Engineer: A glutamate on the target, secreted effector protein PipB2, sits between an exposed hydrophobic helix and a more polar patch, paired with arginines from our 88-residue minibinder.

The target sequence is: MLKYLSYIYIIIMVLTTSSYTYAYNENDLNKLLQNNECINCDLSEADLKKLNLVGANLEGSNLDKANLWRANLEGANLTNCSFEGANLRRVNLQNTNLDNSSFRWAIIRHALMDGATARNTDFRKAGIRKTSFKNVILCNSNMKYGIDNSGCEK

The starting binder is: NDDEKEKKKIKAVVKFIKDLIKMLKEIFKESKSKKLKKLIKKLVKQLKKIIEKAKKGMNLSAALNMLRNAVRKYLPKVYIEMLKEYAQ

Here is the predicted structure of the unmutated complex.
């Protein structure tokens, strides 16, 4: 038992006594990773690259400047989210609900978006090269070219 | 390259978690404290979940975040209960 006390103490000192700060809330990130759900969470600047987040519920969450490179968010509830400045390159957003979200200054290159809805969603200043919005409902969304009202009757 | 380097680091984290689980199970077997055993069960459950998630494509930062949260929540309490039992 005494031998294990020393190891446990060292593990505690190494892993729990750091004085660094994260932009995201560590408990919120843990909730997402454990339960695939984090409503109204602070996930800003979190490293979520390559994660399997299929069907995740992230409603109302802050994902500003988060790294979502090649993450799979297929079927996720992303309503009322902020992705301002986020890295969404090669992300899978197929069949997501993006309604009332912001992607200002986000990088959405080579993303998959077929079947997504993005009503009342802000894409101004987003890098959208190599990403098709052809099969996306964009009703009342701010695009680089102006407000797009396609798909409002769906 | 960077993907291979990160995969190698994740494997090292998983190995560390497996070794920690093994140590906790030995403490569980030797303890007579119901409180200590209950804490160890909760911590081991969380640690096993990290291993399962790592198989599904977790990144290094996510794995370390889950580990820090599990350790921060339970391990200091485990340490205190071990000290109480040792003192008896």
């Amino acid at each position: 038992m005494l031998k294990y006390l020393s190891y446990i103490y060292i593990i505690i000192m190494v892993l729990t006594t750091s004085s660094y700060t994260y932009a995201y809330n560590e408990n919120d990130l843990n909730k997402l990773l454990q339960n695939n759900e984090c409503i109204n969470c602070d996930l800003s600047e979190a490293d979520l690259k390559k994660l399997n987040l299929v069907g995740a519920n992230l409603e109302g969450s802050n994902l500003d400047k988060a790294n979502l490179w090649r993450a799979n968010l297929e079927g996720a509830n992303l309503t009322n989210c902020s992705f301002e400045g986020a890295n969404l390159r090669r992300v899978n957003l197929q069949n997501t609900n993006l309604d009332n979200s912001s992607f200002r200054w986000a990088i959405i290159r080579h993303a998959l978006m077929d079947g997504a809805t993005a009503r009342n969603t802000d894409f101004r200043k987003a890098g959208i090269r190599k990403t098709s919005f052809k099969n996306v409902i964009l009703c009342n969304s701010n695009m680089k070219y102006g407000i797009d009202n396609s798909g409002c009757e769906k | 390259n960077d993907d291979e380097k990160e995969k190698k680091k994740i494997k090292a984290v998983v190995k560390f978690i497996k070794d920690l689980i093994k140590m906790l199970k030995e403490i569980f077997k030797e303890s007579k404290s119901k409180k200590l055993k209950k804490l160890i069960k909760k911590l081991v459950k969380q640690l096993k979940k990290i291993i399962e998630k790592a198989k599904k494509g977790m990144n290094l930062s996510a794995a370390l975040n889950m580990l820090r949260n599990a350790v921060r929540k339970y391990l200091p309490k485990v340490y205190i209960e071990m000290l109480k039992e040792y003192a008896q």

Analyst: Every structure and every effect on binding here is a model's prediction, with no assay behind it. The binder's third helix supplies most of the interface, flanked by its first and second helices.

Engineer: The first step is E30L+R68Y. The binder's Glu30, in the first helix, touches target Met1. Its Arg68, in the third, meets target Tyr20 and Tyr22 and forms a salt bridge with that glutamate, Glu26. Would you keep the variant or drop it?

Analyst: Drop it; predicted binding suffers badly. No reliable pose emerges. Losing the arginine's charge is a plausible cause, though either substitution could contribute.

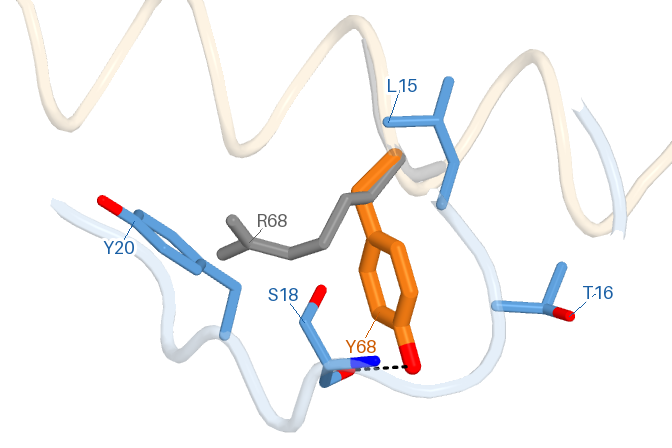
R68Y near target Leu15, Thr16 and Tyr20, with the old binder overlaid on the new pose, the old side chain gray, the new orange and target residues blue. In every panel, a dashed line is a polar contact in that particular model; the discussion ignores those that don't recur across predictions.

Engineer: Next is E26D+K53H. The binder's own Glu26 hydrogen-bonds to target Tyr4, and its second-helix Lys53 to the backbone of target Leu33. I claim this beats the running best. Agree or disagree?

Analyst: Disagree; it's predicted to be about equal. Asp26 keeps the bond, His53 only grazes Leu33, and binder Lys49 loses its bond to target Gln34. Those second-helix bonds seem dispensable.

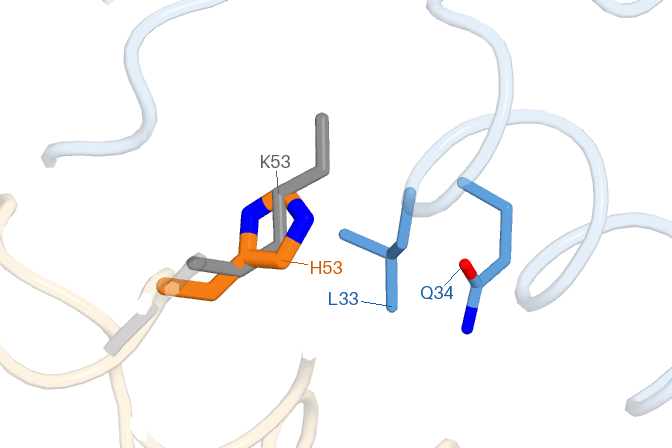
K53H beside target Leu33 and Gln34.

Engineer: I need a binder at least as good as the running best. Does F28Y, at a first-helix position with no lasting target contact, clear that bar?

Analyst: Yes, it matches it in prediction, though ties aren't carried forward. Tyr28 also stays off the target, which probably explains the indifference.

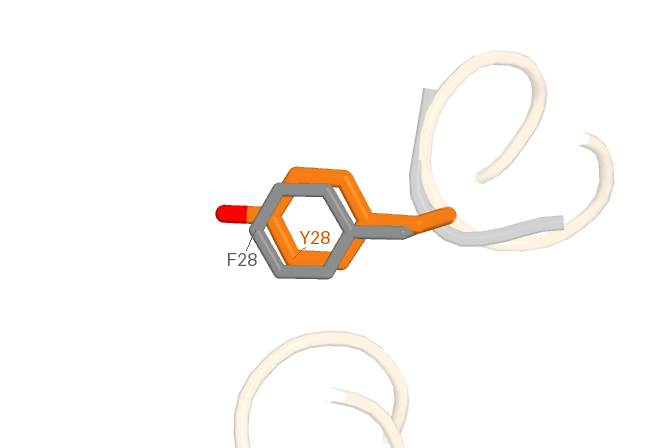
F28Y, with no target residue close enough to draw.

Engineer: R68M+R72E replaces the binder arginines that pair with target Glu26; Arg72 also rests against target Thr16. Does it gain or lose affinity?

Analyst: It loses a great deal of predicted affinity, and its placement becomes uncertain. Removing the positive charges and putting an acid near the target's glutamate likely turns attraction into repulsion.

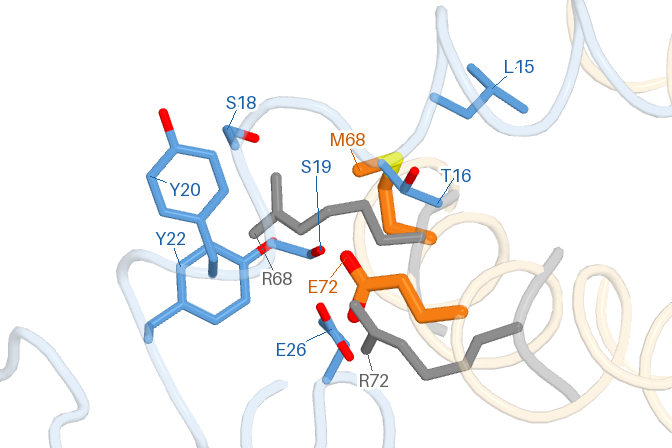
R68M+R72E near target Thr16, Tyr20, Tyr22 and Glu26.

Engineer: Binder Ile27, in the first helix, lies against target Met1 and Tyr4. Does I27V make the binder stickier?

Analyst: No, about equally sticky as modelled. The shorter valine keeps Tyr4 but lets go of Met1, and binder Glu26 loses its hydrogen bond to Tyr4. This edge appears forgiving.

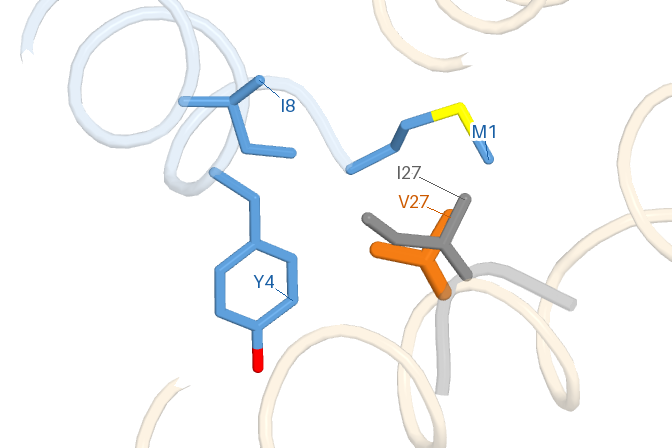
I27V beside target Met1, Tyr4 and Ile8.

Engineer: Keep or drop F16Y+N59F? Binder Phe16, in the first helix, touches target Ile11, while binder Asn59, in a loop, hydrogen-bonds to the backbone of target Asp47 and Lys49.

Analyst: Drop it; computed binding falls sharply, with no trustworthy pose. Phenylalanine cannot make asparagine's side-chain hydrogen bonds, and tyrosine brings a hydroxyl to a greasy contact. Either might be responsible.

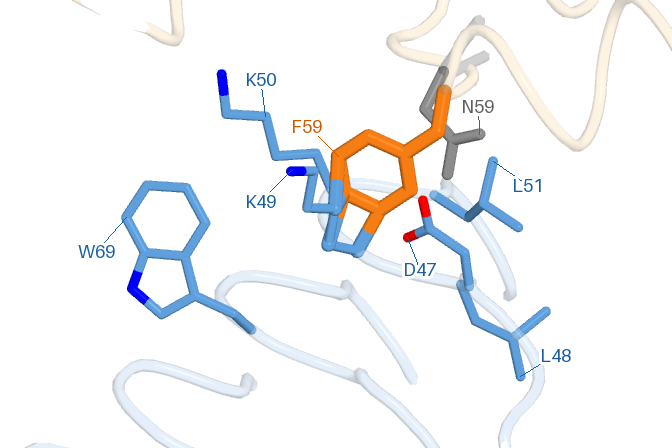
N59F near target Asp47, Leu48, Lys49 and Lys50.

Engineer: A62T+L75R alters the third helix, where Ala62 touches target Leu33 and Leu75 nestles among target Ile8, Ile11 and Ile12. I claim it binds better. Agree?

Analyst: Disagree; it's predicted to bind far worse and has no dependable placement. Burying a charge among isoleucines is probably costly, and threonine may also crowd Leu33.

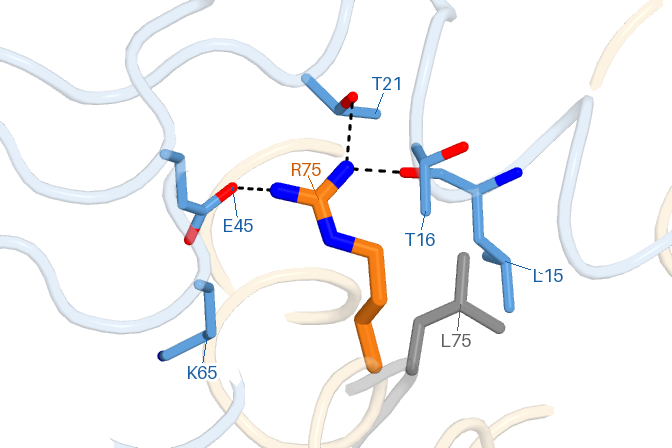
L75R, with the old binder overlaid on the new pose, near target Leu15, Thr16, Thr21, Glu45 and Lys65.

Engineer: On the same binder helix, Leu67 and Val71 touch target Leu15, and Val71 also reaches target Thr16. Is L67Y+V71M at least as good as the running best?

Analyst: No, its predicted binding falls far short. The pose is too uncertain to read, but the larger side chains may not fit around Leu15.

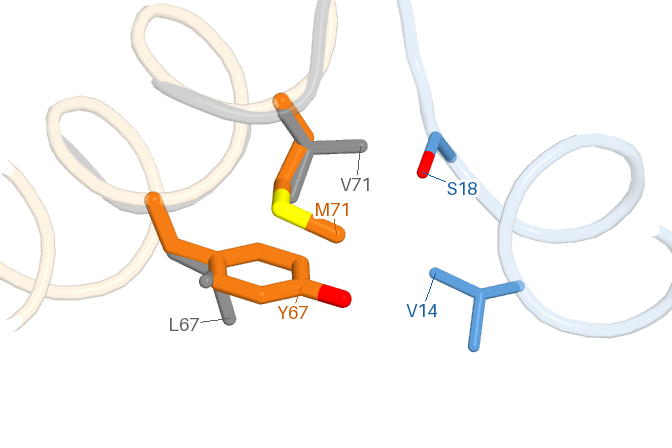
L67Y+V71M, with the old binder overlaid on the new pose, near target Val14 and Ser18.

Engineer: Binder Glu26 and Lys49 hydrogen-bond to target Tyr4 and Gln34, respectively. Tell me whether E26Q+K49E gains or loses affinity.

Analyst: Neither; expected affinity is about unchanged. Gln26 still leans on Tyr4 without the bond, Glu49 hardly reaches Gln34, and binder Gln46 loses its bond there too. Water may satisfy these polar groups about as well.

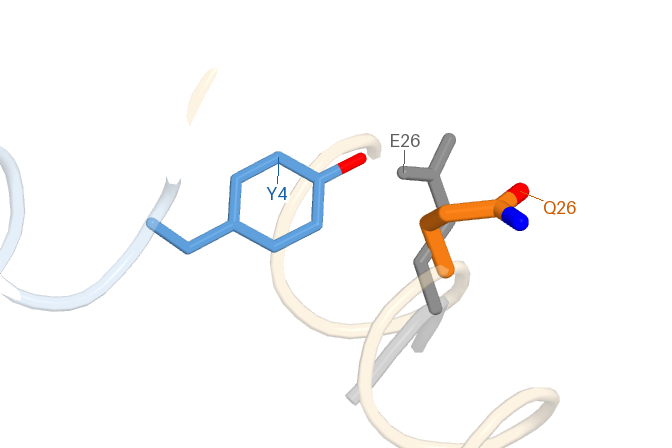
E26Q beside target Tyr4.

Engineer: Toward the end of the binder's third helix, Val78 makes no sustained contact and Tyr86 touches target Leu2. Does V78I+Y86N make it stickier?

Analyst: Yes, stickier by prediction, so this becomes the running best. Ile78 stays off the target, Asn86 still touches Leu2, and binder Met82 now reaches target Met1. The helix end may settle better, but neither substitution can be credited alone.

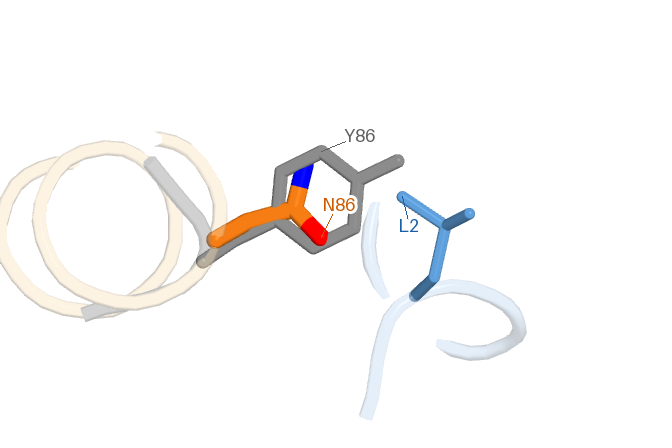
Y86N beside target Leu2.

Engineer: On that design, would you keep R68H+L75F? Binder Arg68 holds target Tyr22 and Glu26, and Leu75 sits among the target's isoleucines.

Analyst: Drop it; modelled binding suffers greatly, leaving no clear pose. Histidine is shorter and mostly neutral, so it likely forfeits the salt bridge, while phenylalanine may be too bulky despite being hydrophobic.

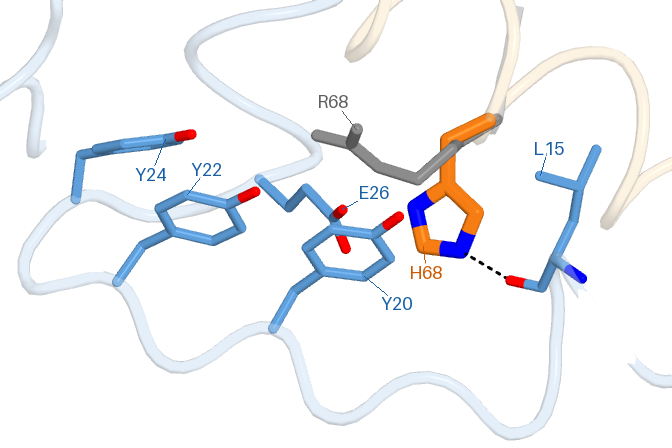
R68H near target Tyr20, Tyr22, Tyr24 and Glu26.

Engineer: K49I replaces the second-helix lysine that lies against target Gln34 and hydrogen-bonds to it. My claim is that it beats the running best. Agree or disagree?

Analyst: Agree, it's predicted to bind better, and it carries forward. Ile49 only brushes Gln34, while binder Met58 gains contact with target Leu33. That contact also appears with F28Y without benefit, so the contacts don't explain this gain.

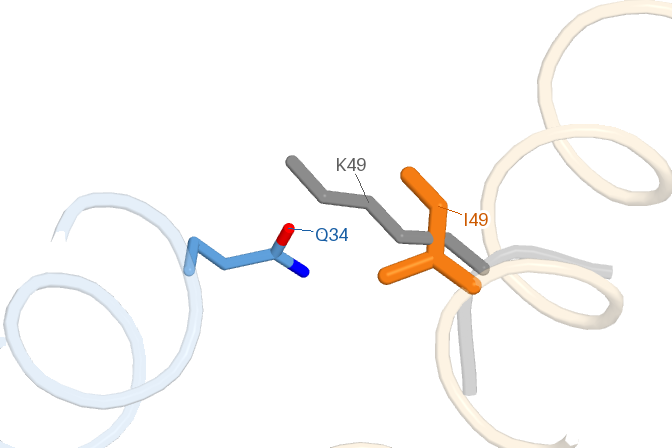
K49I beside target Gln34.

Engineer: In the binder's third helix, Asn69 touches target Asn30, and Met82 touches target Met1, Leu5 and Ile8. Does N69V+M82I clear the new bar?

Analyst: Yes, its predicted binding surpasses it, and both substitutions stay. Val69 keeps Asn30 and, along with binder Asn65, now rests against target Glu26. Ile82 keeps Met1 and Leu5 but loses Ile8. A closer fit around the glutamate may help, though the effects can't be separated.

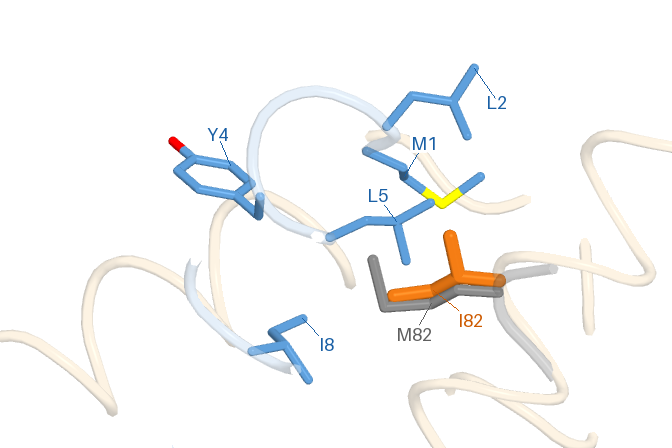
M82I near target Met1, Leu5 and Ile8.

Engineer: Binder Arg72 touches target Thr16 and pairs with target Glu26. Does R72K gain or lose affinity?

Analyst: Neither; computed affinity stays about level, so arginine remains. Lysine preserves the Thr16 contact and the salt bridge, suggesting that a long, positive side chain is enough here.

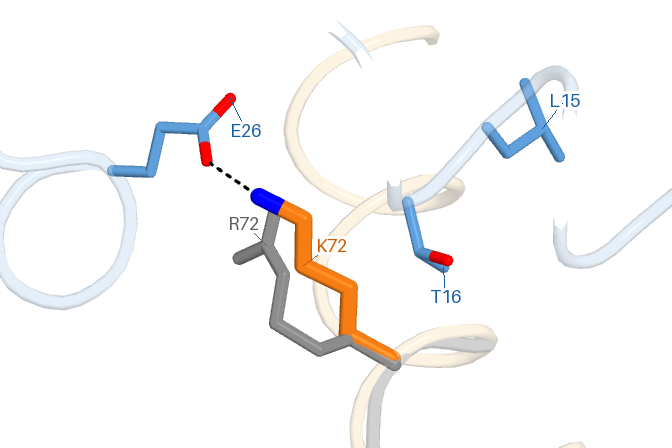
R72K near target Leu15, Thr16 and Glu26.

Engineer: Does N59L+Y79W make it stickier? Binder Asn59 bonds to the target's loop backbone, and third-helix Tyr79 lies among target Leu5, Ile8, Tyr9 and Ile12.

Analyst: No, it's predicted to be far less sticky, with no convincing pose. Leucine, like phenylalanine earlier, cannot replace asparagine's hydrogen bonds, and tryptophan may overfill the tyrosine's space.

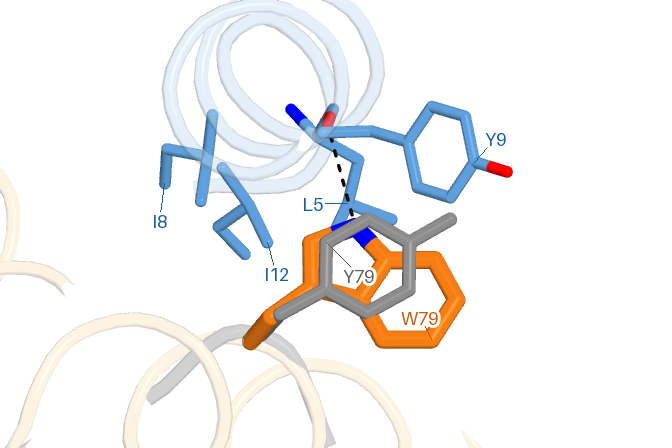
Y79W among target Leu5, Ile8, Tyr9 and Ile12.

Engineer: Binder Lys53 bonds to the backbone of target Leu33. Binder Asn65 bonds to that of target Glu26 and touches target Leu29. Keep or drop K53M+N65T?

Analyst: Either way; predicted binding hardly shifts, and the running best stands. Met53 lies against Leu33, while Thr65 touches Glu26 and Leu29 and hydrogen-bonds to target Tyr24. The new interactions may offset the lost ones.

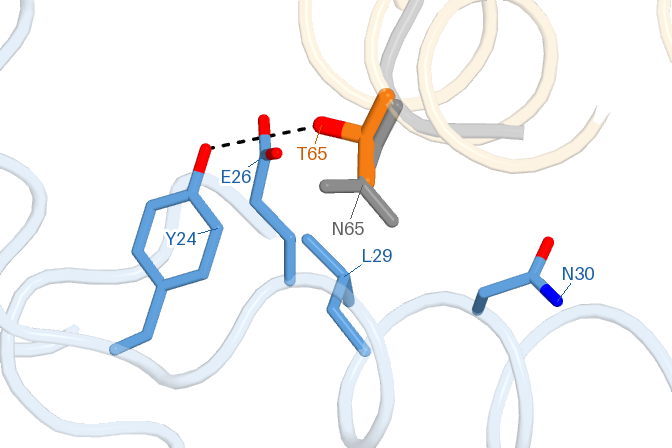
N65T near target Tyr24, Glu26 and Leu29.

Engineer: N65H+I82M changes that same asparagine and restores methionine where binder Ile82 meets target Met1 and Leu5. I claim it's a better binder. Agree?

Analyst: Disagree; it binds far worse in prediction. Yet His65 keeps the asparagine's contacts, and Met82 adds target Tyr4 and Ile8, so the contacts don't account for it. Since earlier designs accommodate Met82, I suspect histidine's bulk, but nothing isolates it.

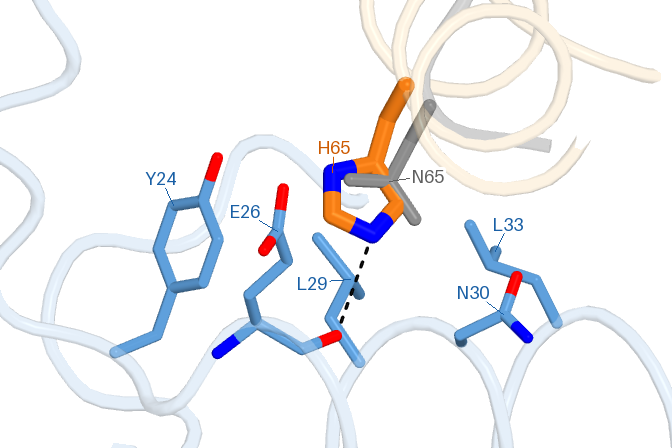
N65H near target Tyr24, Glu26, Leu29 and Asn30.

Engineer: N65R+N86D replaces binder Asn65, beside target Glu26 and Leu29, and binder Asn86, beside target Leu2. Does it at least match the running best?

Analyst: No, expected binding falls far short, and the pose is unresolved. Arginine may be too large where asparagine and threonine fit, though the new charge on Asp86 could also hurt.

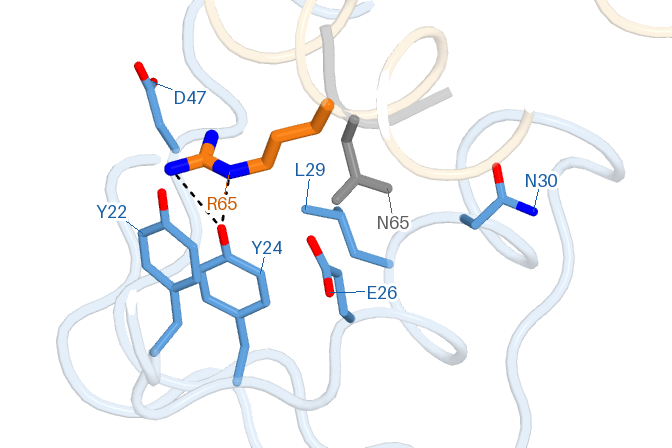
N65R near target Tyr24, Glu26, Leu29 and Asp47.

Engineer: Which design is best overall?

Analyst: The one carrying K49I+N69V+V78I+M82I+Y86N. It is predicted to bind far better than the start, with a confidently modelled interface.

Its sequence is: NDDEKEKKKIKAVVKFIKDLIKMLKEIFKESKSKKLKKLIKKLVKQLKIIIEKAKKGMNLSAALNMLRVAVRKYLPKIYIEILKENAQ

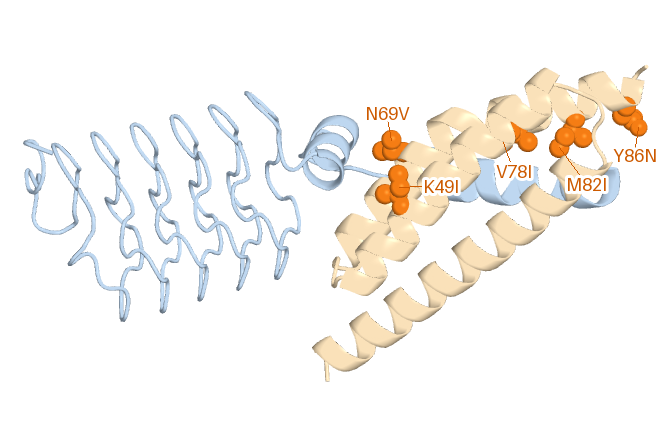
The whole final complex, target pale blue and binder pale orange, with side chains that differ from the start as orange spheres.

Engineer: So what does this target want from a binder?

Analyst: The predictions favor closely fitted hydrophobic side chains along the target's first helix, with binder Leu67, Val71, Leu75 and Tyr79 at the center and Phe16, Met23 and Ile82 alongside. They favor positive charge facing target Glu26, from Arg68 and either arginine or lysine at 72. Compact hydrogen-bonding residues suit the polar patch: Asn59 against the target's loop backbone, and asparagine or threonine at 65.

Binder positions 26, 27, 28 and 53 tolerate the substitutions tried. Ile49 improves predicted binding on its own, whereas Ile78 with Asn86, and Val69 with Ile82, are supported only as pairs.

Every large predicted loss also comes from paired substitutions, so individual blame is inferred. With that caution, the predictions argue against stripping the positive charge near target Glu26, replacing binder Asn59 with a hydrophobic residue, enlarging position 65, or adding charge or bulk to the central hydrophobic contacts.